Designing a minibinder against a Rhodospirillales TIM-barrel protein

The target is a TIM-barrel domain-containing protein from Rhodospirillales, possibly just one domain of it.

Target sequence: MTSLSSWRIVPRRNRLSRVSAAPQQFLTLSAPLQHDSLPPEVALLLPNQDGVRALIPALRTVTIKSNGPLGLGLFLADPFFVVDHRIDAIKQAGITWVTNLPSVTQYDDSIALQLSEVQFNLNRELERLASFKMAGFHIAVTVTDAAGSVEACRIDPEFLIVLPHVGDFGAGFPSFRQRGAAIDAIARATKEVQWTGGIYGLGTAIEAESESLWPDALDGLICRPQVYTQDPH

Starting binder sequence: DIEKEFDKILKELDEAIDKLKKELKKDDDKDEKLLKKYQFLVLSRARAKYIKIFKKKISKKSLREFISKIRHVIDYIQR

Co-folded model of the target and the binder:
Amino acid sequence: MTSLSSWRIVPRRNRLSRVSAAPQQFLTLSAPLQHDSLPPEVALLLPNQDGVRALIPALRTVTIKSNGPLGLGLFLADPFFVVDHRIDAIKQAGITWVTNLPSVTQYDDSIALQLSEVQFNLNRELERLASFKMAGFHIAVTVTDAAGSVEACRIDPEFLIVLPHVGDFGAGFPSFRQRGAAIDAIARATKEVQWTGGIYGLGTAIEAESESLWPDALDGLICRPQVYTQDPH
Amino acid sequence: DIEKEFDKILKELDEAIDKLKKELKKDDDKDEKLLKKYQFLVLSRARAKYIKIFKKKISKKSLREFISKIRHVIDYIQR
């Protein structure tokens, strides 16, 4: 049984420069705790999910058809993940884009510090993304703040995905103004290092239909994940 | 009682981590299998701490499944 979620990519229409190379969606494993009240973006970080072990069987049991490039989100801080062991299966599934989704940088500072002690950090995610790039994949990097975005620029991704921290979901889905502040800070930081790729932010389906309300720095949205359902027809 | 069981599993994780950390300090610490076991326990502890933060938003069924999974890992490592 397939347990995947889809994160639709919505490029800004009035700015078709770099976003014309984006995938139509990223696929991730579905959050397994549907009866809980956790937002799906943070539920993907829950420890009761064996993402590495579950991913390849999920890809093998689903014929994924798309009218455009298809991306895969991976928890790339996982010490048991080996890029070379996964490349063929990912290519056979028709995947041409990879990102670190979910990202270890989404954890709140106290947990992130503990994980960093054993090198579960953004640097490991970037090393693995660089390996995918060397293998011929297009890459995007998921980041949560300006410091991480500057680090991400070192591997020259085609775009950044800006997600809130786990704690930002405490009172529900964070406001567009709150998410926009992080996007603006990242846009300033990446401009200072002369990186020219796209900046995509987390958004709702309603926000995707109201492009005039987007922060000026946004090149597109990555929509909140929905369970991927293979159409039987 | 599920709260006490969760705190007990966290304590058992800390003990297992300390034991493996001592084994890794010996001169034959190039054992990649032992290092991966250590990293897996540290990840499990971080996951348990994450679950503890959000326990009010997670069902008791899901918490029991998590505790069972962690207990199996500890038992496997300690054999």
């Amino acid at each position: 049984m397939t347990s995947l979620s889809s994160w639709r990519i919505v490029p800004r229409r009035n700015r078709l420069s770099r976003v014309s190379a984006a995938p139509q969606q990223f696929l991730t494993l579905s959050a397994p705790l549907q009866h809980d009240s956790l937002p799906p973006e943070v539920a993907l970080l829950l420890p009761n999910q064996d993402g590495v072990r579950a991913l390849i069987p999920a890809l093998r049991t689903v014929t994924i058809k798309s009218n455009g490039p298809l991306g895969l989100g991976l928890f790339l801080a996982d010490p048991f993940f080996v890029v070379d062991h996964r490349i063929d299966a990912i290519k056979q599934a028709g995947i041409t884009w990879v990102t670190n989704l979910p990202s270890v940088t989404q954890y709140d500072d106290s947990i992130a510090l503990q994980l960093s002690e054993v090198q579960f950090n953004l640097n490991r995610e970037l090393e693995r993304l660089a390996s995918f790039k060397m293998a011929g994949f297009h890459i995007a990097v998921t980041v949560t703040d300006a410091a991480g975005s500057v680090e991400a620029c070192r591997i020259d991704p085609e775009f950044l995905i800006v997600l809130p921290h786990v704690g930002d979901f405490g009172a529900g889905f964070p406001s567009f103004r709150q998410r926009g502040a992080a996007i603006d800070a990242i846009a300033r930081a990446t401009k200072e290092v002369q990186w020219t790729g796209g900046i995509y932010g987390l958004g709702t389906a309603i926000e995707a239909e109201s492009e005039s309300l987007w922060p000026d720095a946004l090149d597109g949205l990555i929509c909140r994940p929905q369970v991927y359902t293979q159409d039987p027809h | 009682d599920i709260e006490k069981e969760f705190d007990k599993i966290l304590k058992e994780l800390d003990e297992a981590i300390d034991k493996l950390k001592k084994e890794l300090k010996k001169d034959d610490d190039k054992d990649e299998k032992l290092l991966k076991k250590y990293q897996f326990l540290v990840l499990s502890r971080a996951r348990a701490k994450y679950i503890k933060i959000f326990k009010k938003k997670i069902s008791k069924k899901s918490l029991r499944e998590f505790i069972s999974k962690i207990r199996h890992v500890i038992d496997y490592i300690q054999r």

All structures and outcomes here are computed predictions, and none has been tested experimentally.

Design 1. Does R47V+F54R tend to improve or spoil binding? Prediction: It tends to spoil it. In the binder's second helix, Arg47 originally rests on target Pro47, and Phe54 on target Leu38 and Val166. The variant cannot be placed reliably. A charge on that greasy patch may be costly, but either substitution could be responsible. The starting design remains the incumbent, the best so far.

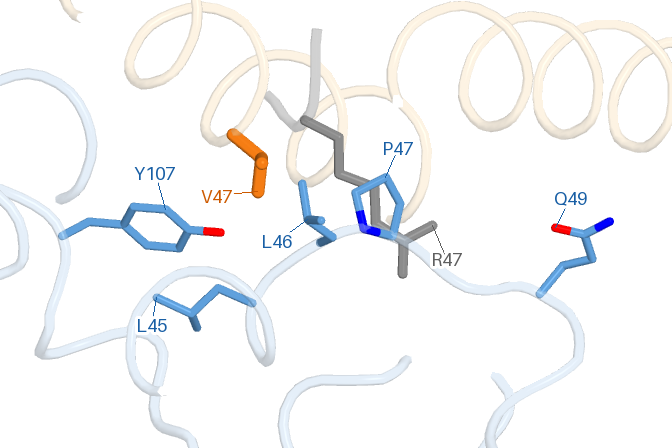
R47V near target Leu46, Pro47 and Tyr107, with the old side chain gray, the new one orange and target residues blue. Only one of the repeated predictions is pictured each time, with dashes for its possible hydrogen bonds; some don't hold up in repeat predictions, and the text doesn't count them.

Design 2. What does K61E+F66L do to the interaction? Prediction: It tightens it. In the third helix, position 61 has no lasting target contact as lysine or glutamate. Phe66 lies against target Pro47, whereas Leu66 reaches target Leu33 and Leu46, perhaps fitting this nonpolar surface better. Binder Phe40 also gains target Pro79. Both substitutions carry forward, their contributions unresolved.

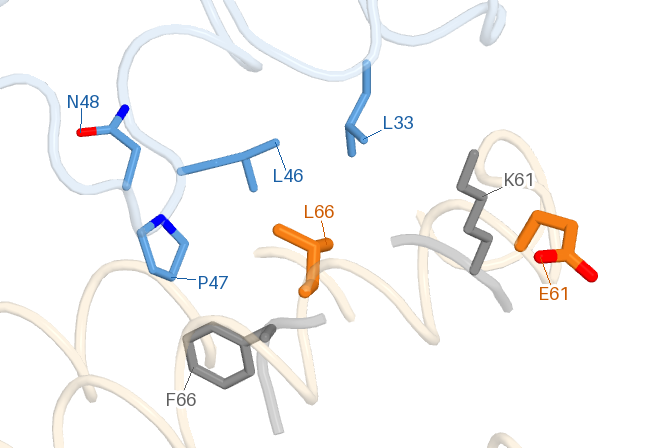
F66L and K61E, with target Leu33, Leu46 and Pro47.

Design 3. How would A48T+F54Y change engagement with the target? Prediction: It weakens it greatly. Binder Ala48 only grazes target Pro47, while Phe54 nestles among target Leu38, Val42, Val166, Phe169 and Gly170. No dependable binding arrangement emerges. The added hydroxyl may suit that hydrophobic site poorly, though the bulkier threonine could also interfere.

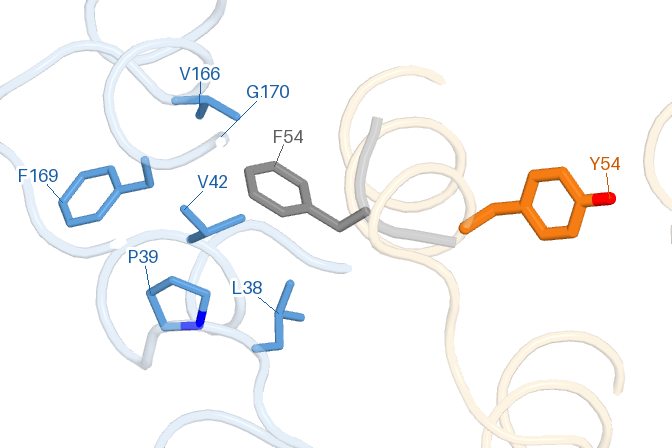
F54Y laid onto the incumbent's pose, near target Leu38, Val42, Val166 and Phe169.

Design 4. After K36Y+S62D+H72K, does binding go down? Prediction: Yes, it goes down. Binder Tyr36 keeps the lysine's contact with target Phe80, and position 72 still just brushes target Gln49. Asp62 stays on target Leu33 and adds His35, trading serine's hydrogen bond to target Asp36 for one to Ser37. These contacts offer no clear explanation.

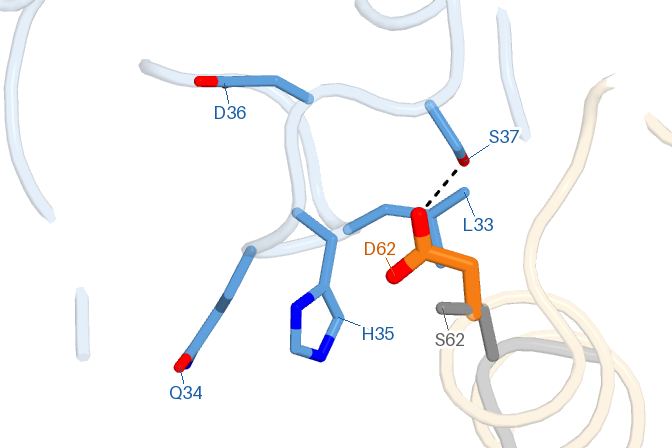
S62D beside target Leu33, His35, Asp36 and Ser37.

Design 5. Could F40L+F54L boost binding? Prediction: No, it likely reduces it sharply. The incumbent's Phe40 covers target Pro79 and Phe80, and its Phe54 fills the site around target Leu38. With both rings gone, the binder's position becomes uncertain. Leucine preserves hydrophobicity, so size or flatness probably matters at one or both positions.

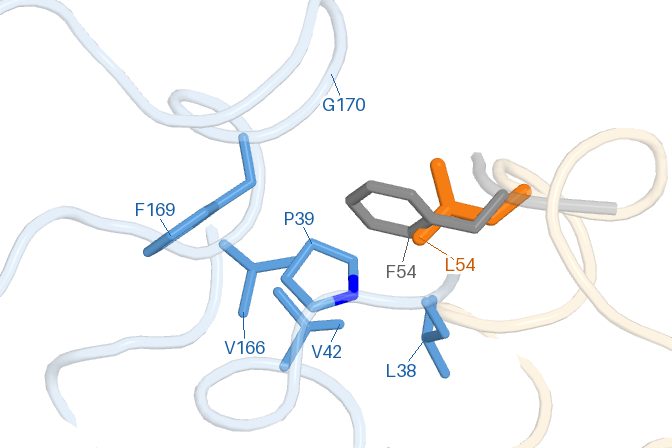
F54L laid onto the incumbent's pose, near target Leu38, Val42, Val166 and Phe169.

Design 6. Is complex formation favored or disfavored by K36L? Prediction: Disfavored. Leucine, like lysine, touches target Phe80 from the second helix, but binder Gln39 loses target Pro79. A more hydrophobic side chain brings no benefit here, and the contacts do little to show why.

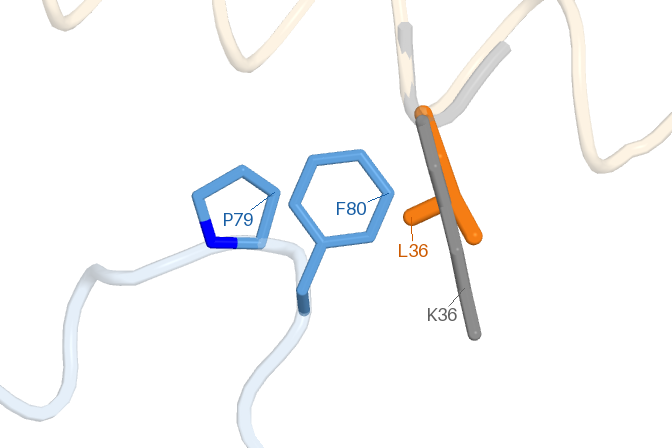
K36L beside target Pro79 and Phe80.

Design 7. Does R47A+S62R+E65A tend to improve or spoil binding? Prediction: It tends to spoil it. Binder Arg47 stretches across target Leu45, Leu46, Pro47 and Phe75, while alanine keeps only Pro47. Arg62 stays on target Leu33 without serine's hydrogen bond to Asp36, and Ala65 loses a glancing touch on Leu33. Binder Ile70 also leaves target Pro47. Lost packing and hydrogen bonding may both contribute.

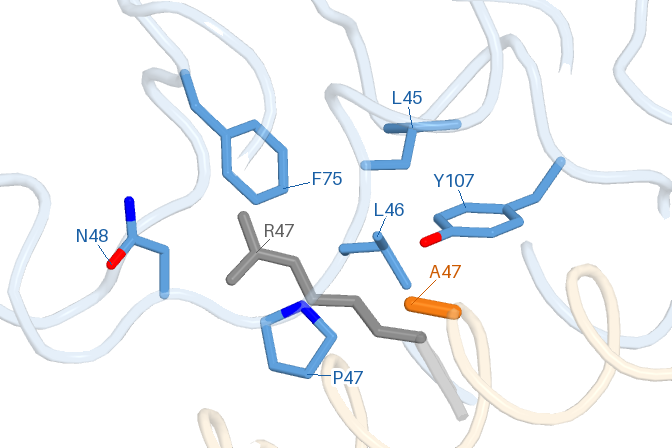
R47A near target Leu45, Leu46, Pro47 and Phe75.

Design 8. What does F40Y+R47L do to the interaction? Prediction: It loosens it. Binder Tyr40 retains target Pro79 and Phe80. Leu47 meets target Pro47 and Tyr107 but gives up Leu45, Leu46 and Phe75, and binder Gln39 and Leu43 also shed contacts. Position 47 may prefer a polar tip, although Tyr40 clouds that inference.

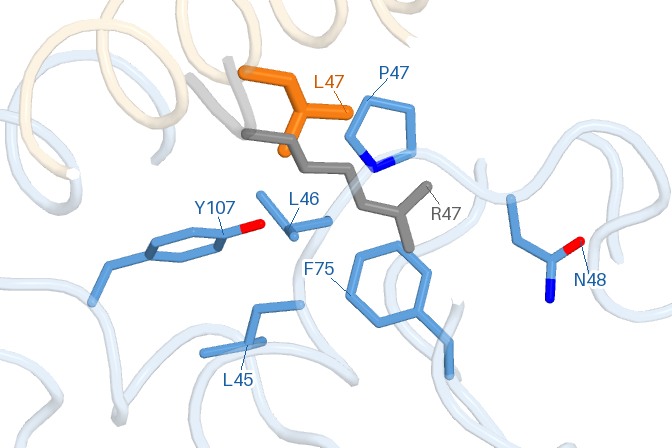
R47L near target Leu46, Pro47, Phe75 and Tyr107.

Design 9. How would K49R change engagement with the target? Prediction: It strengthens it. In the second helix, Lys49 scarcely reaches target Gln114, whereas arginine lies against it and forms a hydrogen bond. The longer reach and broad guanidinium group plausibly suit this amide. Binder Ile51 gains target Pro47, though Arg47 loses target Leu45 and Leu46. This becomes the incumbent.

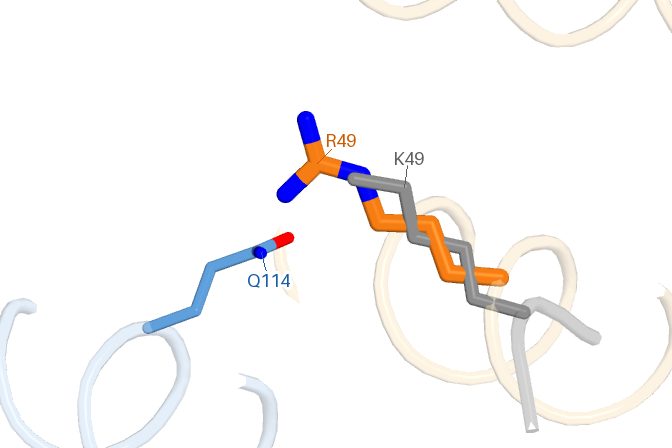
K49R beside target Gln114.

Design 10. After L43Q+R49Q+K57F, does binding go down? Prediction: Yes, it goes down. Binder Gln43 still meets target Phe120, now with a polar side chain. Position 49 exchanges its bond to target Gln114 for packing on Ile111. Phe57 keeps a backbone hydrogen bond to target Ser37 but leaves Leu38. New hydrogen bonds from binder Arg47 apparently fail to compensate, and no single substitution can be blamed.

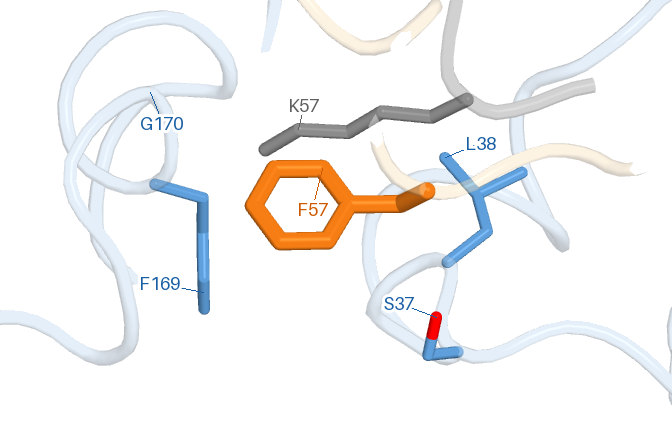
K57F near target Ser37, Leu38 and Phe169.

Design 11. Could K36Y+L43Y+R47Q boost binding? Prediction: Yes, it likely does. Binder Leu43 touches target Phe120, while tyrosine extends to Phe75, Pro79 and Leu115 as well. Gln47 keeps target Pro47 and hydrogen-bonds to Tyr107. Tyr36 loses the lysine's hold on target Phe80. Better filling of the aromatic pocket is an appealing explanation, but the substitutions are tested, and carried forward, together.

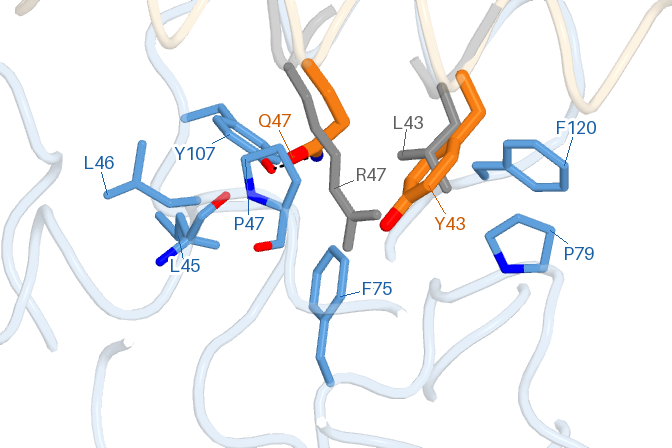
L43Y and R47Q among target Pro47, Phe75, Pro79, Tyr107 and Phe120.

Design 12. Is complex formation favored or disfavored by D18S+R49Q+Y50V? Prediction: Neither; it is about the same. Binder position 18, in the first helix, stays clear of the target. Position 49 again swaps target Gln114 for Ile111. Tyr50 hydrogen-bonds to the backbone of target Val42 and contacts Leu45, Leu46, Tyr107, Ile111 and Val166, while valine retains only Leu46 and Tyr107. New hydrogen bonds from binder Gln39 to target Val118 and Gln119 may offset this. The incumbent stays.

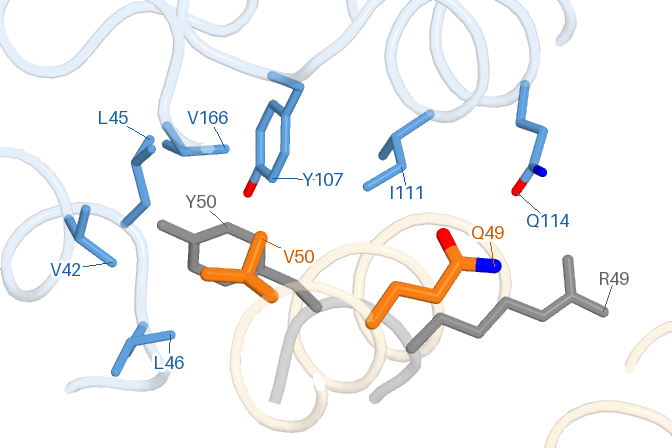
Y50V and R49Q near target Leu46, Tyr107, Ile111 and Gln114.

Design 13. Does Y43R+K57Y tend to improve or spoil binding? Prediction: It tends to spoil it badly. Binder Arg43 forms a salt bridge with target Asp78 and touches Phe80 and Phe120, but abandons the tyrosine's Phe75, Pro79 and Leu115. Tyr57, like lysine, rests on target Leu38. Binder Phe40 and Leu66 also lose contacts. The salt bridge seems a poor exchange for hydrophobic packing, though Tyr57 may share responsibility.

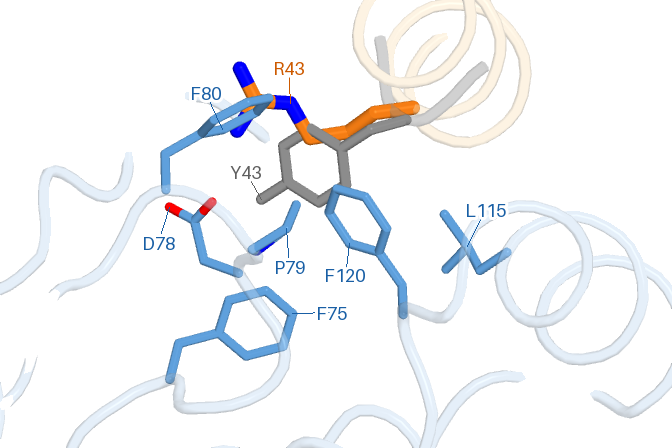
Y43R among target Phe75, Asp78, Pro79, Phe80 and Phe120.

Design 14. What does K57R do to the interaction? Prediction: Nothing notable; it holds. At the end of the binder's second helix, either side chain lies on target Leu38. Both are long and positively charged, which probably makes them interchangeable here. Lys57 stays.

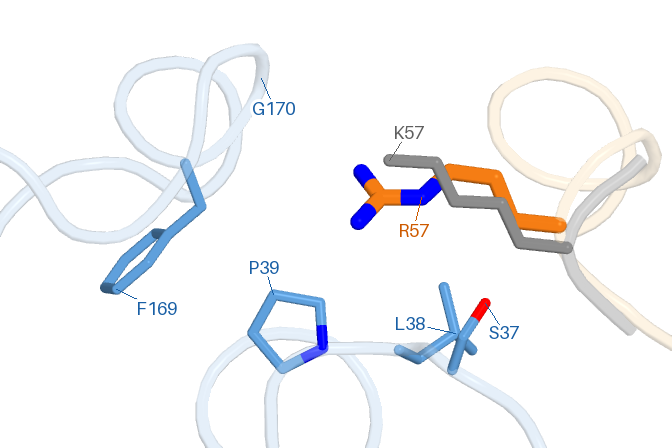
K57R near target Ser37 and Leu38.

Design 15. How would Y50Q change engagement with the target? Prediction: It weakens it. Binder Gln50 keeps target Tyr107 and Val166 but loses Leu45, Leu46, Ile111 and the hydrogen bond to Val42. This lone substitution suggests that a polar amide serves the hydrophobic site poorly, whereas the smaller but nonpolar valine was tolerated in design 12.

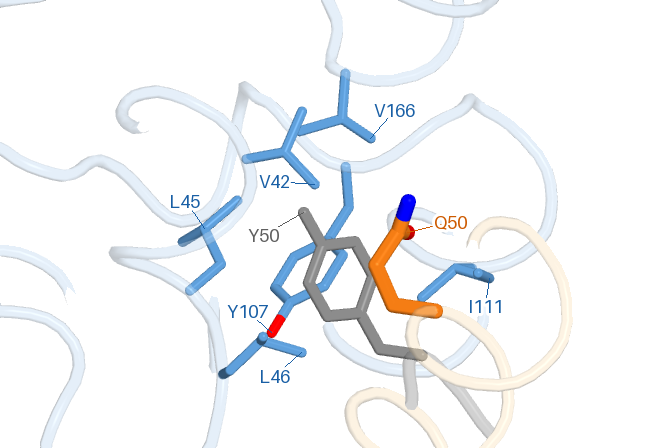
Y50Q among target Val42, Leu45, Leu46, Tyr107, Ile111 and Val166.

Design 16. After E3L+S62D, does binding go down? Prediction: No, it goes up instead. Binder position 3 has no stable target contact before or after. Asp62 keeps target Leu33 and replaces serine's bond to Asp36 with hydrogen bonds to the backbone of Gln34 and His35, a natural role for a carboxylate. Binder Ser59 moves from target Asp36 to His35, to which Glu61 now hydrogen-bonds. Both substitutions carry forward. Since S62D also appears in design 4, any benefit seems to depend on context.

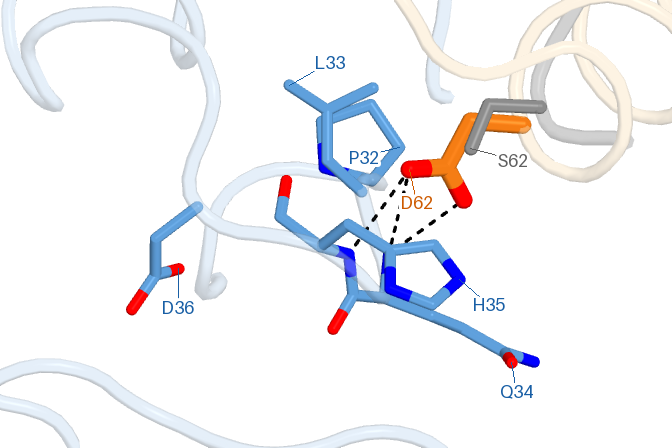
S62D beside target Leu33, Gln34, His35 and Asp36.

Design 17. Could Y50V+L66F+K69F boost binding? Prediction: No, it likely reduces it. Binder Val50 loses target Leu45, Ile111 and the bond to Val42. Phe66 keeps target Pro47 but drops Pro32 and Leu46, and Phe69 settles on Pro47, which lysine only skims. The binder shifts, taking Phe40 off target Pro79 and Phe80. Crowding by the new rings may be responsible, though it cannot be separated from Y50V.

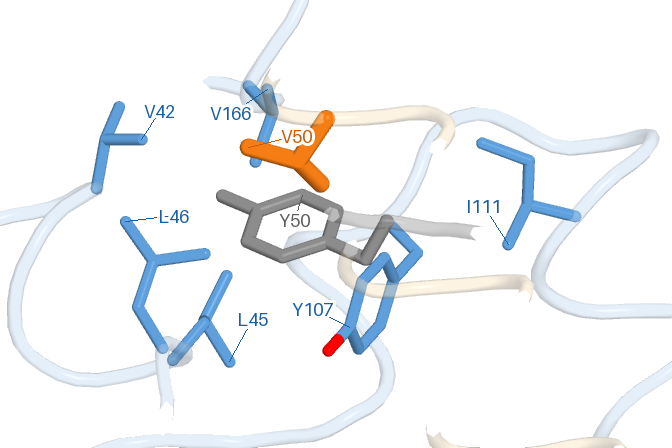
Y50V among target Val42, Leu45, Leu46, Tyr107, Ile111 and Val166.

The best overall is design 16, carrying E3L+K36Y+L43Y+R47Q+K49R+K61E+S62D+F66L. It is predicted to bind far better than the start, with a confidently modelled interface.

Final binder sequence: DILKEFDKILKELDEAIDKLKKELKKDDDKDEKLLYKYQFLVYSRAQARYIKIFKKKISKEDLRELISKIRHVIDYIQR

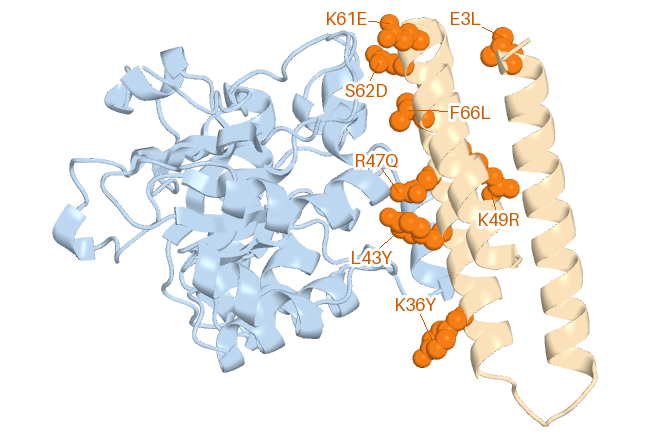
The final complex, with the target pale blue, the binder pale orange and side chains that differ from the start as orange spheres.

For this target, the predictions favor aromatic side chains along the binder's second helix: Phe40 on target Pro79 and Phe80, Tyr43 between target Phe75 and Phe120, Tyr50 beside target Leu46 and Tyr107, and Phe54 on target Leu38 and Val42. Binder Leu66 extends this packing to target Pro32, Leu46 and Pro47. Around it, they favor hydrogen-bonding side chains: Arg49 facing target Gln114, Gln47 near target Pro47 and Gln49, and Glu61 and Asp62 against the loop holding target His35. Position 57 accepts lysine or arginine.

The predictions argue against glutamine at binder position 50 and leucine at 36. With less certainty, because these come in combinations, they also discourage replacing Phe54, putting arginine or glutamine at 43, using small or aliphatic residues at 47, and placing phenylalanines at 66 and 69.